The binder covered a mostly β-strand surface of a ketosteroid isomerase homolog from Ekhidna, where aromatic and charged side chains lie beside a few helical and loop residues. All structures and binding effects described here were calculated, and none was measured.

Target sequence: MRITLTILMLALFTGLKAQDKEVAAIKSQVVKFSKYLMNDEREEVVNMYTEDAKIFPGDTDILEGDDLSNYWNPSGDRSWKTTYHKVTPIEIKVLGNEAYDYGYYEGISSNGDQSSNWRGKYVIVWRKEQGEWKIYLDIWNRIVEED

Starting 94-residue minibinder: DDDDDDYGGGGDDDDDDDDDRKRRARENKLVVAFGKIVDFLDDILEDNPDLSDEDRQRIENLKKKLYQAAIGAFKNSKDSFMRWFARRLKRELQ

Predicted structure:
């Protein structure tokens, strides 16, 4: 009994540490996503998605493939830049090579003379591919405030 | 053609008068500056795993003071984003 209980306790401890490592890896990808946006590295933002990923922007169709790429990395001039971006996960749950993650996002954009702040909520389904967590499904909606 | 989704950028608020727009711009610049300073301190902590416990604690204490200052500055702001931002920082300290 004591040997069997010890093996069970070790398995539980090992499983908890493995979950913590994967949660930390996803949090690192979340931080990286924000840094790419703030540095206007839009091609790198696209590369954080799986090849078959889908995004769910407000007031448009579900986007994938080239439409997903063009959403984040549109051609032409962009007057507004993201000068601050942060994603704050509330819960990340790892289920093998998949994970769900939901929370809030917040940001500030500027066109030089004007500034806008915004926040919202999101859900991301992550998939681990070749040792790296990538975004498979990404849905969000803005929280519109009255000042 | 739809940049108002705001998940990664964009946005335009034409409802404000000049005084509100100037206040928002000032407060937004402070949030951006706060974010850059916190990111810099976090990068130091990440890039220097060999820091002594004392030096690591000094950096963490500075972060805590920056959080407390930002909470104080924004908790009574007229801008709902700033009040929410202060509440988010307060939760992170808990």
């Amino acid at each position: 009994m004591r040997i069997t209980l010890t093996i069970l306790m070790l398995a539980l401890f090992t499983g908890l540490k493995a979950q913590d490592k994967e949660v930390a890896a996803i949090k690192s990808q979340v931080v990286k996503f924000s840094k790419y946006l703030m540095n206007d590295e839009r091609e790198e933002v696209v590369n954080m998605y799986t090849e078959d990923a889908k995004i769910f922007p407000g007031d448009t169709d579900i986007l994938e493939g080239d439409d997903l790429s063009n959403y984040w990395n549109p051609s032409g001039d962009r007057s507004w830049k993201t000068t601050y971006h942060k994603v704050t996960p509330i819960e990340i749950k790892v289920l093998g090579n998949e994970a769900y993650d939901y929370g809030y996002y917040e940001g500030i954009s500027s066109n030089g003379d004007q500034s806008s702040n915004w926040r919202g909520k999101y859900v991301i389904v992550w998939r681990k591919e070749q040792g790296e967590w990538k975004i498979y499904l990404d849905i969000w909606n803005r929280i519109v405030e009255e000042d | 053609d739809d940049d108002d989704d705001d998940y990664g950028g964009g946005g335009d608020d034409d409802d404000d008068d000049d005084d509100d727009r100037k206040r928002r711009a000032r407060e937004n610049k402070l949030v951006v500056a706060f974010g850059k300073i916190v990111d810099f301190l976090d990068d130091i902590l990440e890039d220097n795993p060999d820091l002594s416990d004392e030096d690591r604690q000094r950096i963490e204490n500075l972060k805590k003071k920056l959080y407390q200052a930002a909470i104080g500055a924004f908790k009574n702001s007229k801008d709902s984003f700033m009040r929410w931002f202060a509440r988010r920082l307060k939760r992170e300290l808990q």

Each variant was compared with the baseline, the best design up to that point, and its swaps were discarded unless noted. Swaps always came in groups, so explanations for individual residues are inferences. Swapped positions always belong to the binder.

The first variant combined Y to F at position 7 with E to M at position 92. Y7, in the N-terminal loop, had packed against target W72, Y105 and W140 and hydrogen-bonded to D138, while E92, in helix 3, only grazed the target. The computed outcome was strongly negative for binding. No reliable pose emerged. Phenylalanine lacks the hydroxyl that could pair with D138, which may have contributed.

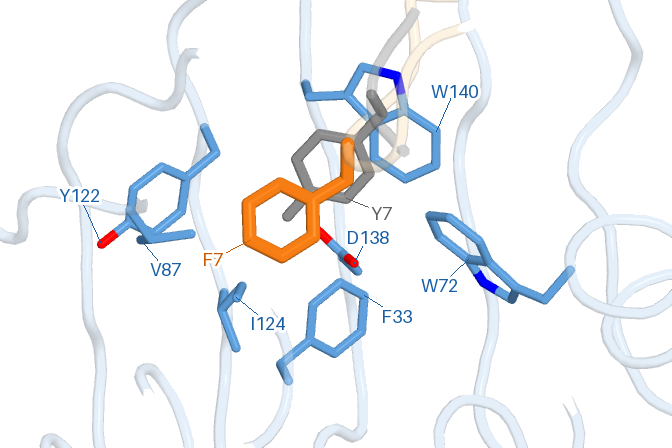
Y to F at position 7 near target W72, D138 and W140, with the old side chain gray, the new one orange and target residues blue. The close-ups each come from a single predicted structure, whose polar contacts are dashed; the text follows the consensus of the predictions, so the two can differ.

Helix 1 received R to E at position 24, D to N at 39 and D to E at 43. R24 and D39 had scarcely met the target, whereas D43 formed a salt bridge with its K35. Binding was expected to weaken greatly. E43 hydrogen-bonded to target N39 in place of that bridge, and binder D6 lost its own bridge to R142. These losses apparently outweighed new contacts, including packing on target M38.

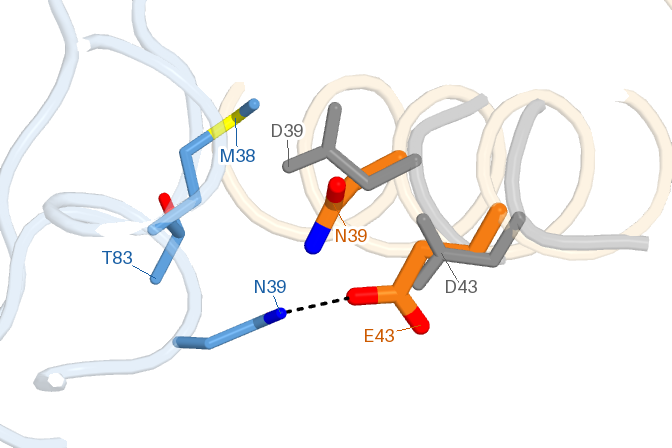
D to N at position 39 and D to E at 43, with target M38, N39 and T83.

Y to F at position 7 was then joined by S to Q at 80 and R to Y at 88. In helix 3, S80 had hydrogen-bonded to target D147, and R88 had formed a salt bridge with E106. The model estimated much diminished binding. The pose shifted, F7 merely brushed target W72, Q80 rested on E145 and Y88 bonded to T88. Losing polar partners for the target's acids was a plausible cause.

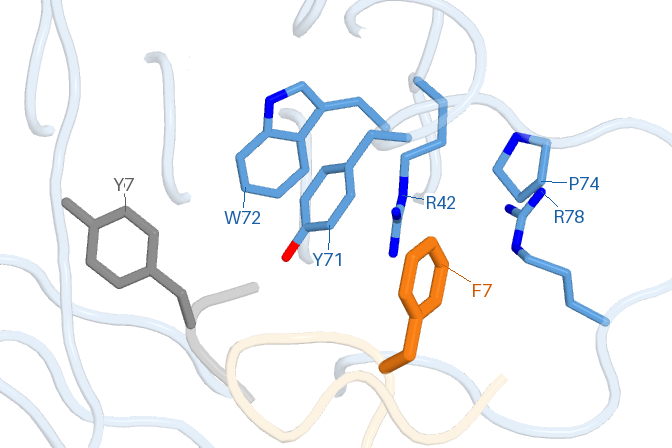
Y to F at position 7, with target Y71, W72 and P74.

Another variant carried D to F at position 5 and F to N at 85. D5 had hydrogen-bonded to target Y71, W140 and the G58 backbone, and F85 had packed on target Y84. This variant was predicted to bind far less tightly than the baseline. It had no dependable pose, perhaps because a hydrogen-bonding group and a nonpolar contact were removed together.

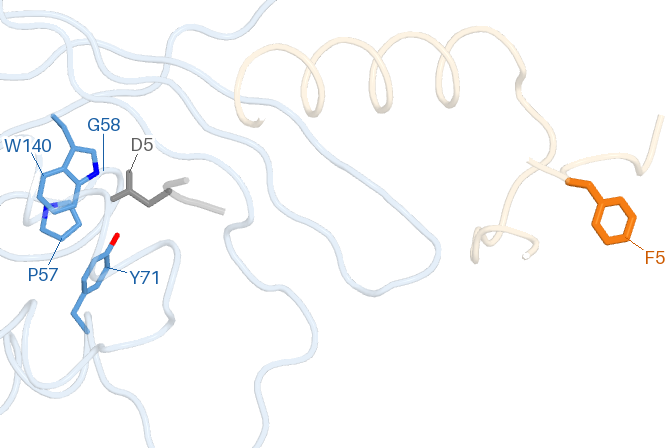
D to F at position 5, with target G58, Y71 and W140.

F to Q at position 81 was paired with R to H at 88. F81 had lain across target E106, N117, W118 and R119, and R88 had bridged to E106. The pair produced much looser modelled binding. The binder could not be placed with confidence. Glutamine lacks a broad nonpolar face, and the shorter, mostly neutral histidine is a poor substitute in a salt bridge.

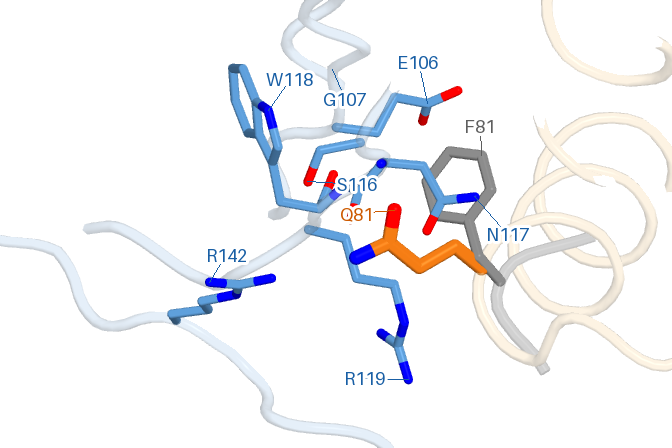
F to Q at position 81, with target E106, N117, W118 and R119.

N to D at position 28 accompanied F to D at 85. N28, in helix 1, had hydrogen-bonded to target S115 and N117 and packed on I108, while F85 had rested on target Y84. Predicted binding weakened sharply. No convincing complex formed. Aspartate cannot donate hydrogen bonds as asparagine does, and both swaps put charge where it might be costly to bury.

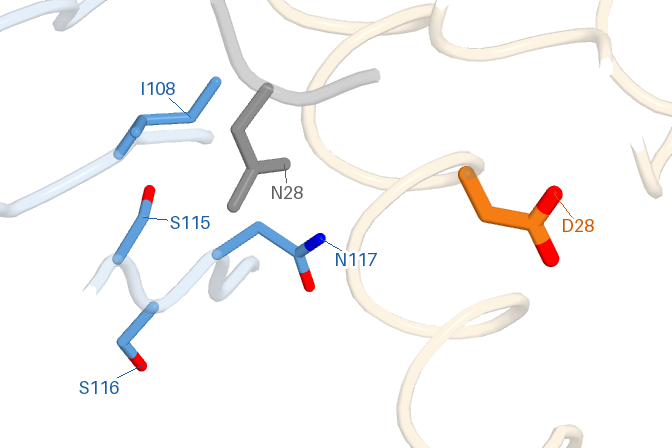
N to D at position 28, with target I108, S115 and N117.

Y to R at position 7 came with D to N at 39 and D to F at 79. Y7 had hydrogen-bonded to target D138 amid aromatic residues, D39 had grazed M38, and D79 had bonded to N117 near the like-charged D147. The calculation was positive for binding, and this became the baseline. R7 formed a salt bridge with target D138 and extended its packing to F33 and I124, although binder D6 lost its bridge to R142. Arginine probably suited a pocket that offers both an acid and aromatic faces. N39 and F79 made little contact, but removing the charge at 79 may have eased repulsion.

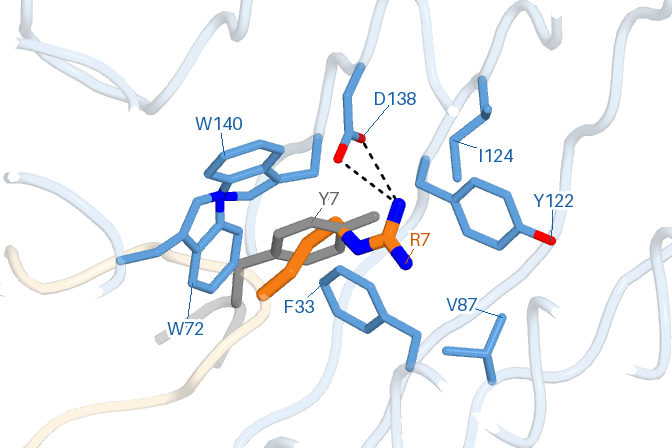
Y to R at position 7, with target F33, W72, I124, D138 and W140.

The next swaps were D to N at position 12, S to P at 80 and F to L at 81. In the new baseline, D12 bridged to target R142, S80 hydrogen-bonded to E145 and D147, and F81 retained its packing. Much weaker binding was expected. The pose became uncertain. Proline has neither a hydroxyl nor a backbone NH to donate, and leucine may have covered too little surface.

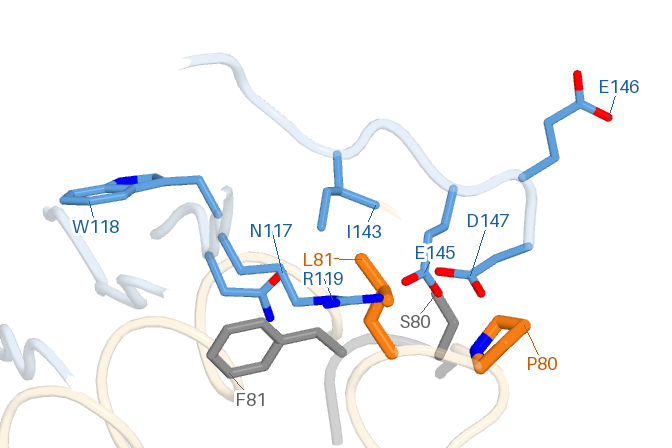
F to L at position 81 and S to P at 80, with target N117, W118, E145 and D147.

D to M at position 6 was combined with W to Y at 84. D6 had contacted target Y71 and W140, and W84 had packed on Y104 and R119. The model estimated a boost in binding, and both swaps entered the baseline. M6 packed on target Y105, while binder Y84 stayed against R119 and binder D12 lost its salt bridge. A flexible nonpolar chain may have fitted this aromatic region better than a carboxylate.

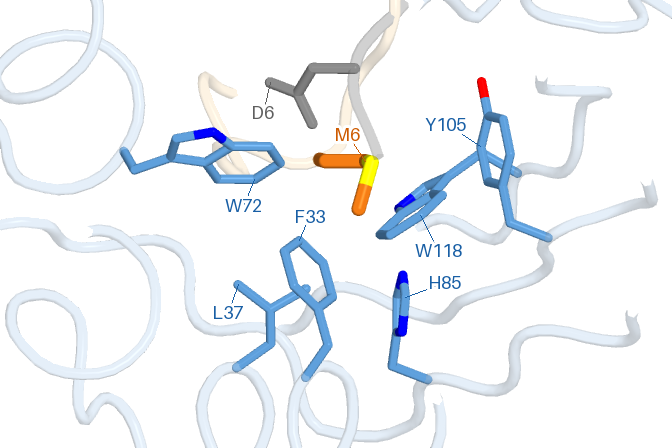
D to M at position 6, with target F33, W72, Y105 and W118.

A further variant had D to Q at position 3, V to L at 31 and Y to M at 84. D3 had no lasting contact, V31 packed on target Y84 and I108, and binder Y84 lay on R119. It was predicted to hold the target far less tightly. The pose moved, and although L31 kept the same partners, M84 hardly reached R119. A ring at 84 may have been needed to lie against that arginine.

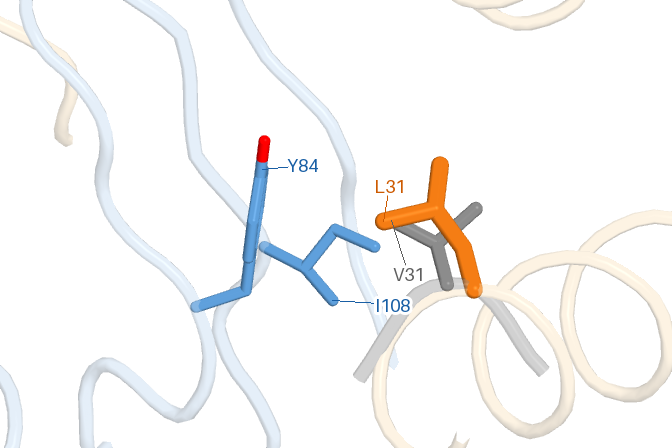
V to L at position 31, with target Y84 and I108.

M to R at position 6 was tested with E to A at 92. M6 had packed on target Y105, and E92 had only skimmed K86 and T88. Computed binding was much looser. No trustworthy pose remained. A second positive charge beside binder R7 may have been poorly accommodated.

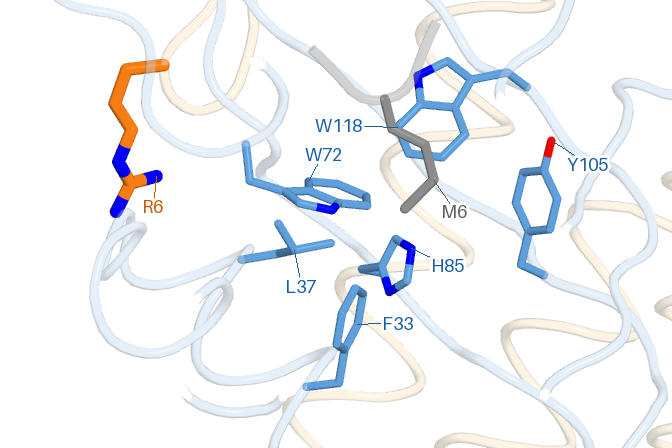
M to R at position 6, with target W72, H85 and Y105.

N to L at position 28, D to W at 43 and E to W at 92 followed. N28 had bonded to target S115 and N117, D43 had paired with K35, and E92 had been peripheral. Together they greatly weakened predicted binding. The placement was again unreliable, probably because nonpolar replacements could supply neither the hydrogen bonds of N28 nor the charge of D43.

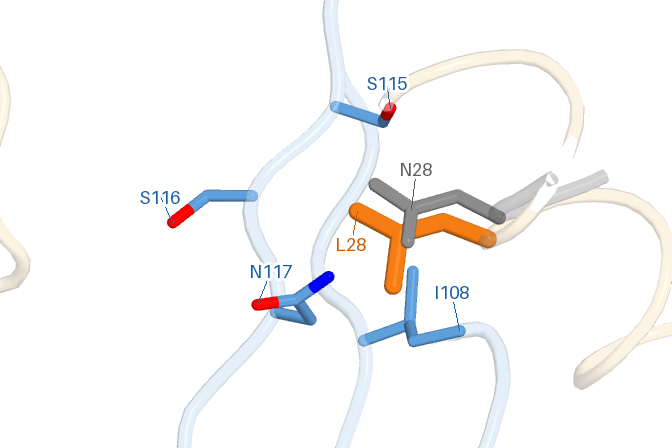
N to L at position 28, with target I108, S115 and N117.

Helix 1 next received R to Q at position 24 and L to I at 30. R24 by then formed a salt bridge with target D147, and L30 had no persistent contact. The computed effect on binding was favorable, and both swaps were carried forward. Q24 only brushed target N117 and I30 stayed off the interface, so the contacts did not explain the gain.

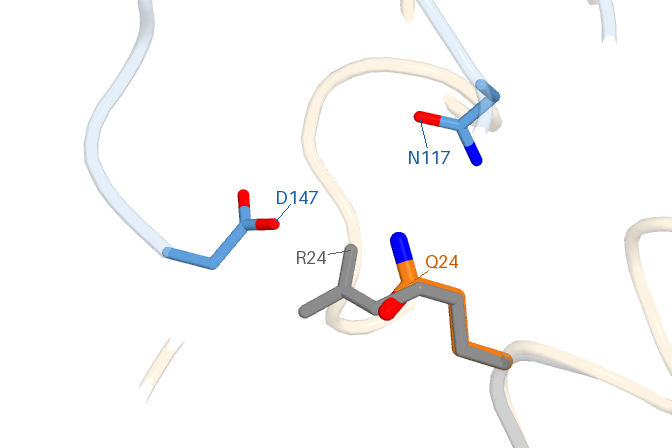
R to Q at position 24, with target N117 and D147.

D to N at position 3 was paired with E to R at 92. Neither old residue had much contact, though E92 lay near target K86. Binding was expected to fall steeply. No pose could be assigned with confidence. The old contacts offered little explanation, although every replacement of E92 had removed a negative charge near that lysine.

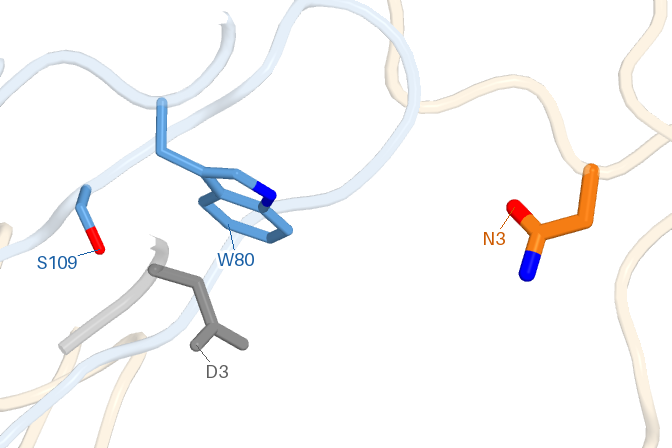
D to N at position 3, with target W80 and S109.

D to Q at position 3 recurred with Y to D at 84 and F to L at 85. D3 had been free, binder Y84 had packed on target E106 and R119, and F85 had lightly touched target Y84 and E106. The model estimated a large loss of binding. D84 gained a salt bridge to target R119, but the pose shifted and binder R7 left W72. Charge pairing apparently could not replace aromatic packing.

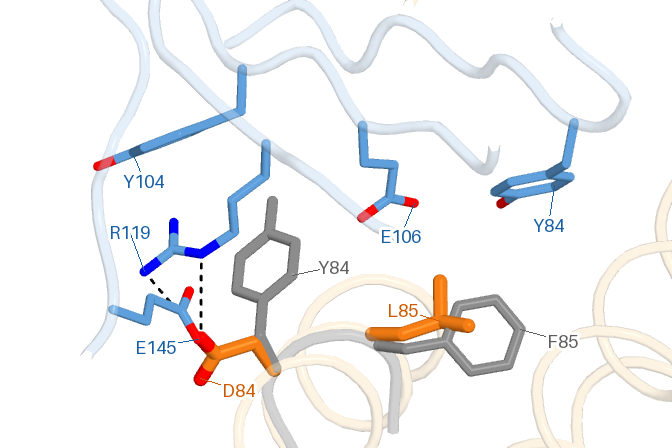
Y to D at position 84 and F to L at 85, with target Y84, E106 and R119.

D to R at position 3 was combined with F to N at 81. D3 had no stable partner, while F81 packed on target E106, I108, N117 and W118. This variant was predicted to bind much more loosely. It lacked a credible pose, as had the others that replaced F81, suggesting that the ring served as an anchor.

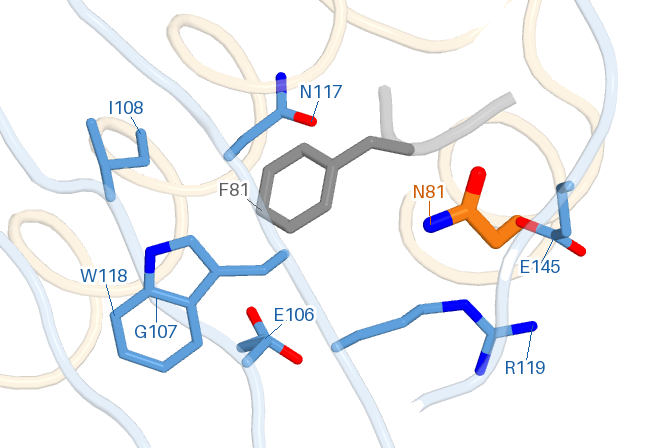
F to N at position 81, with target E106, I108, N117 and W118.

The best design overall differed from the start by M6, R7, Q24, I30, N39, F79 and Y84, and was predicted to bind far better, with a confidently modelled interface.

Final sequence: DDDDDMRGGGGDDDDDDDDDRKRQARENKIVVAFGKIVNFLDDILEDNPDLSDEDRQRIENLKKKLYQAAIGAFKNSKFSFMRYFARRLKRELQ

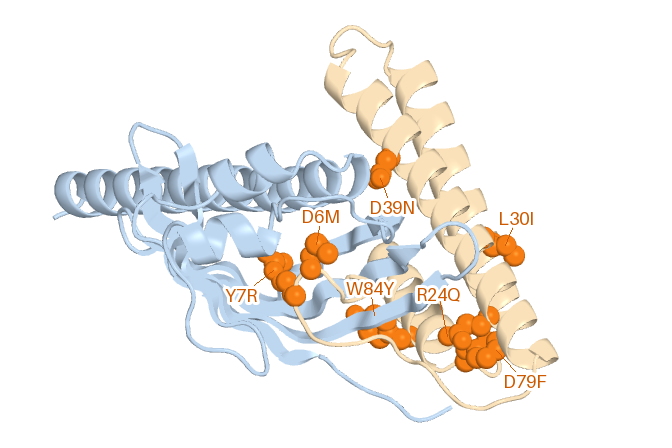
The final complex, with the target pale blue, the binder pale orange and side chains that differ from the start as orange spheres.

For this target, the predictions favored arginine at binder position 7, paired with target D138 among aromatic residues, and a nonpolar neighbor at 6. Helix 1 did best with an amide at 28 for target S115 and N117, valines at 31 and 32 against I108, and aspartate at 43 for K35. Helix 3 did best with serine at 80 for target E145 and D147, phenylalanine at 81, a ring at 84 against R119, and arginine at 88 for E106. The predictions disfavored variants that removed the aromatic rings at 81, 84 or 85, put phenylalanine at 7, or replaced D3 or E92 despite their sparse contacts, although none of these swaps was tested alone.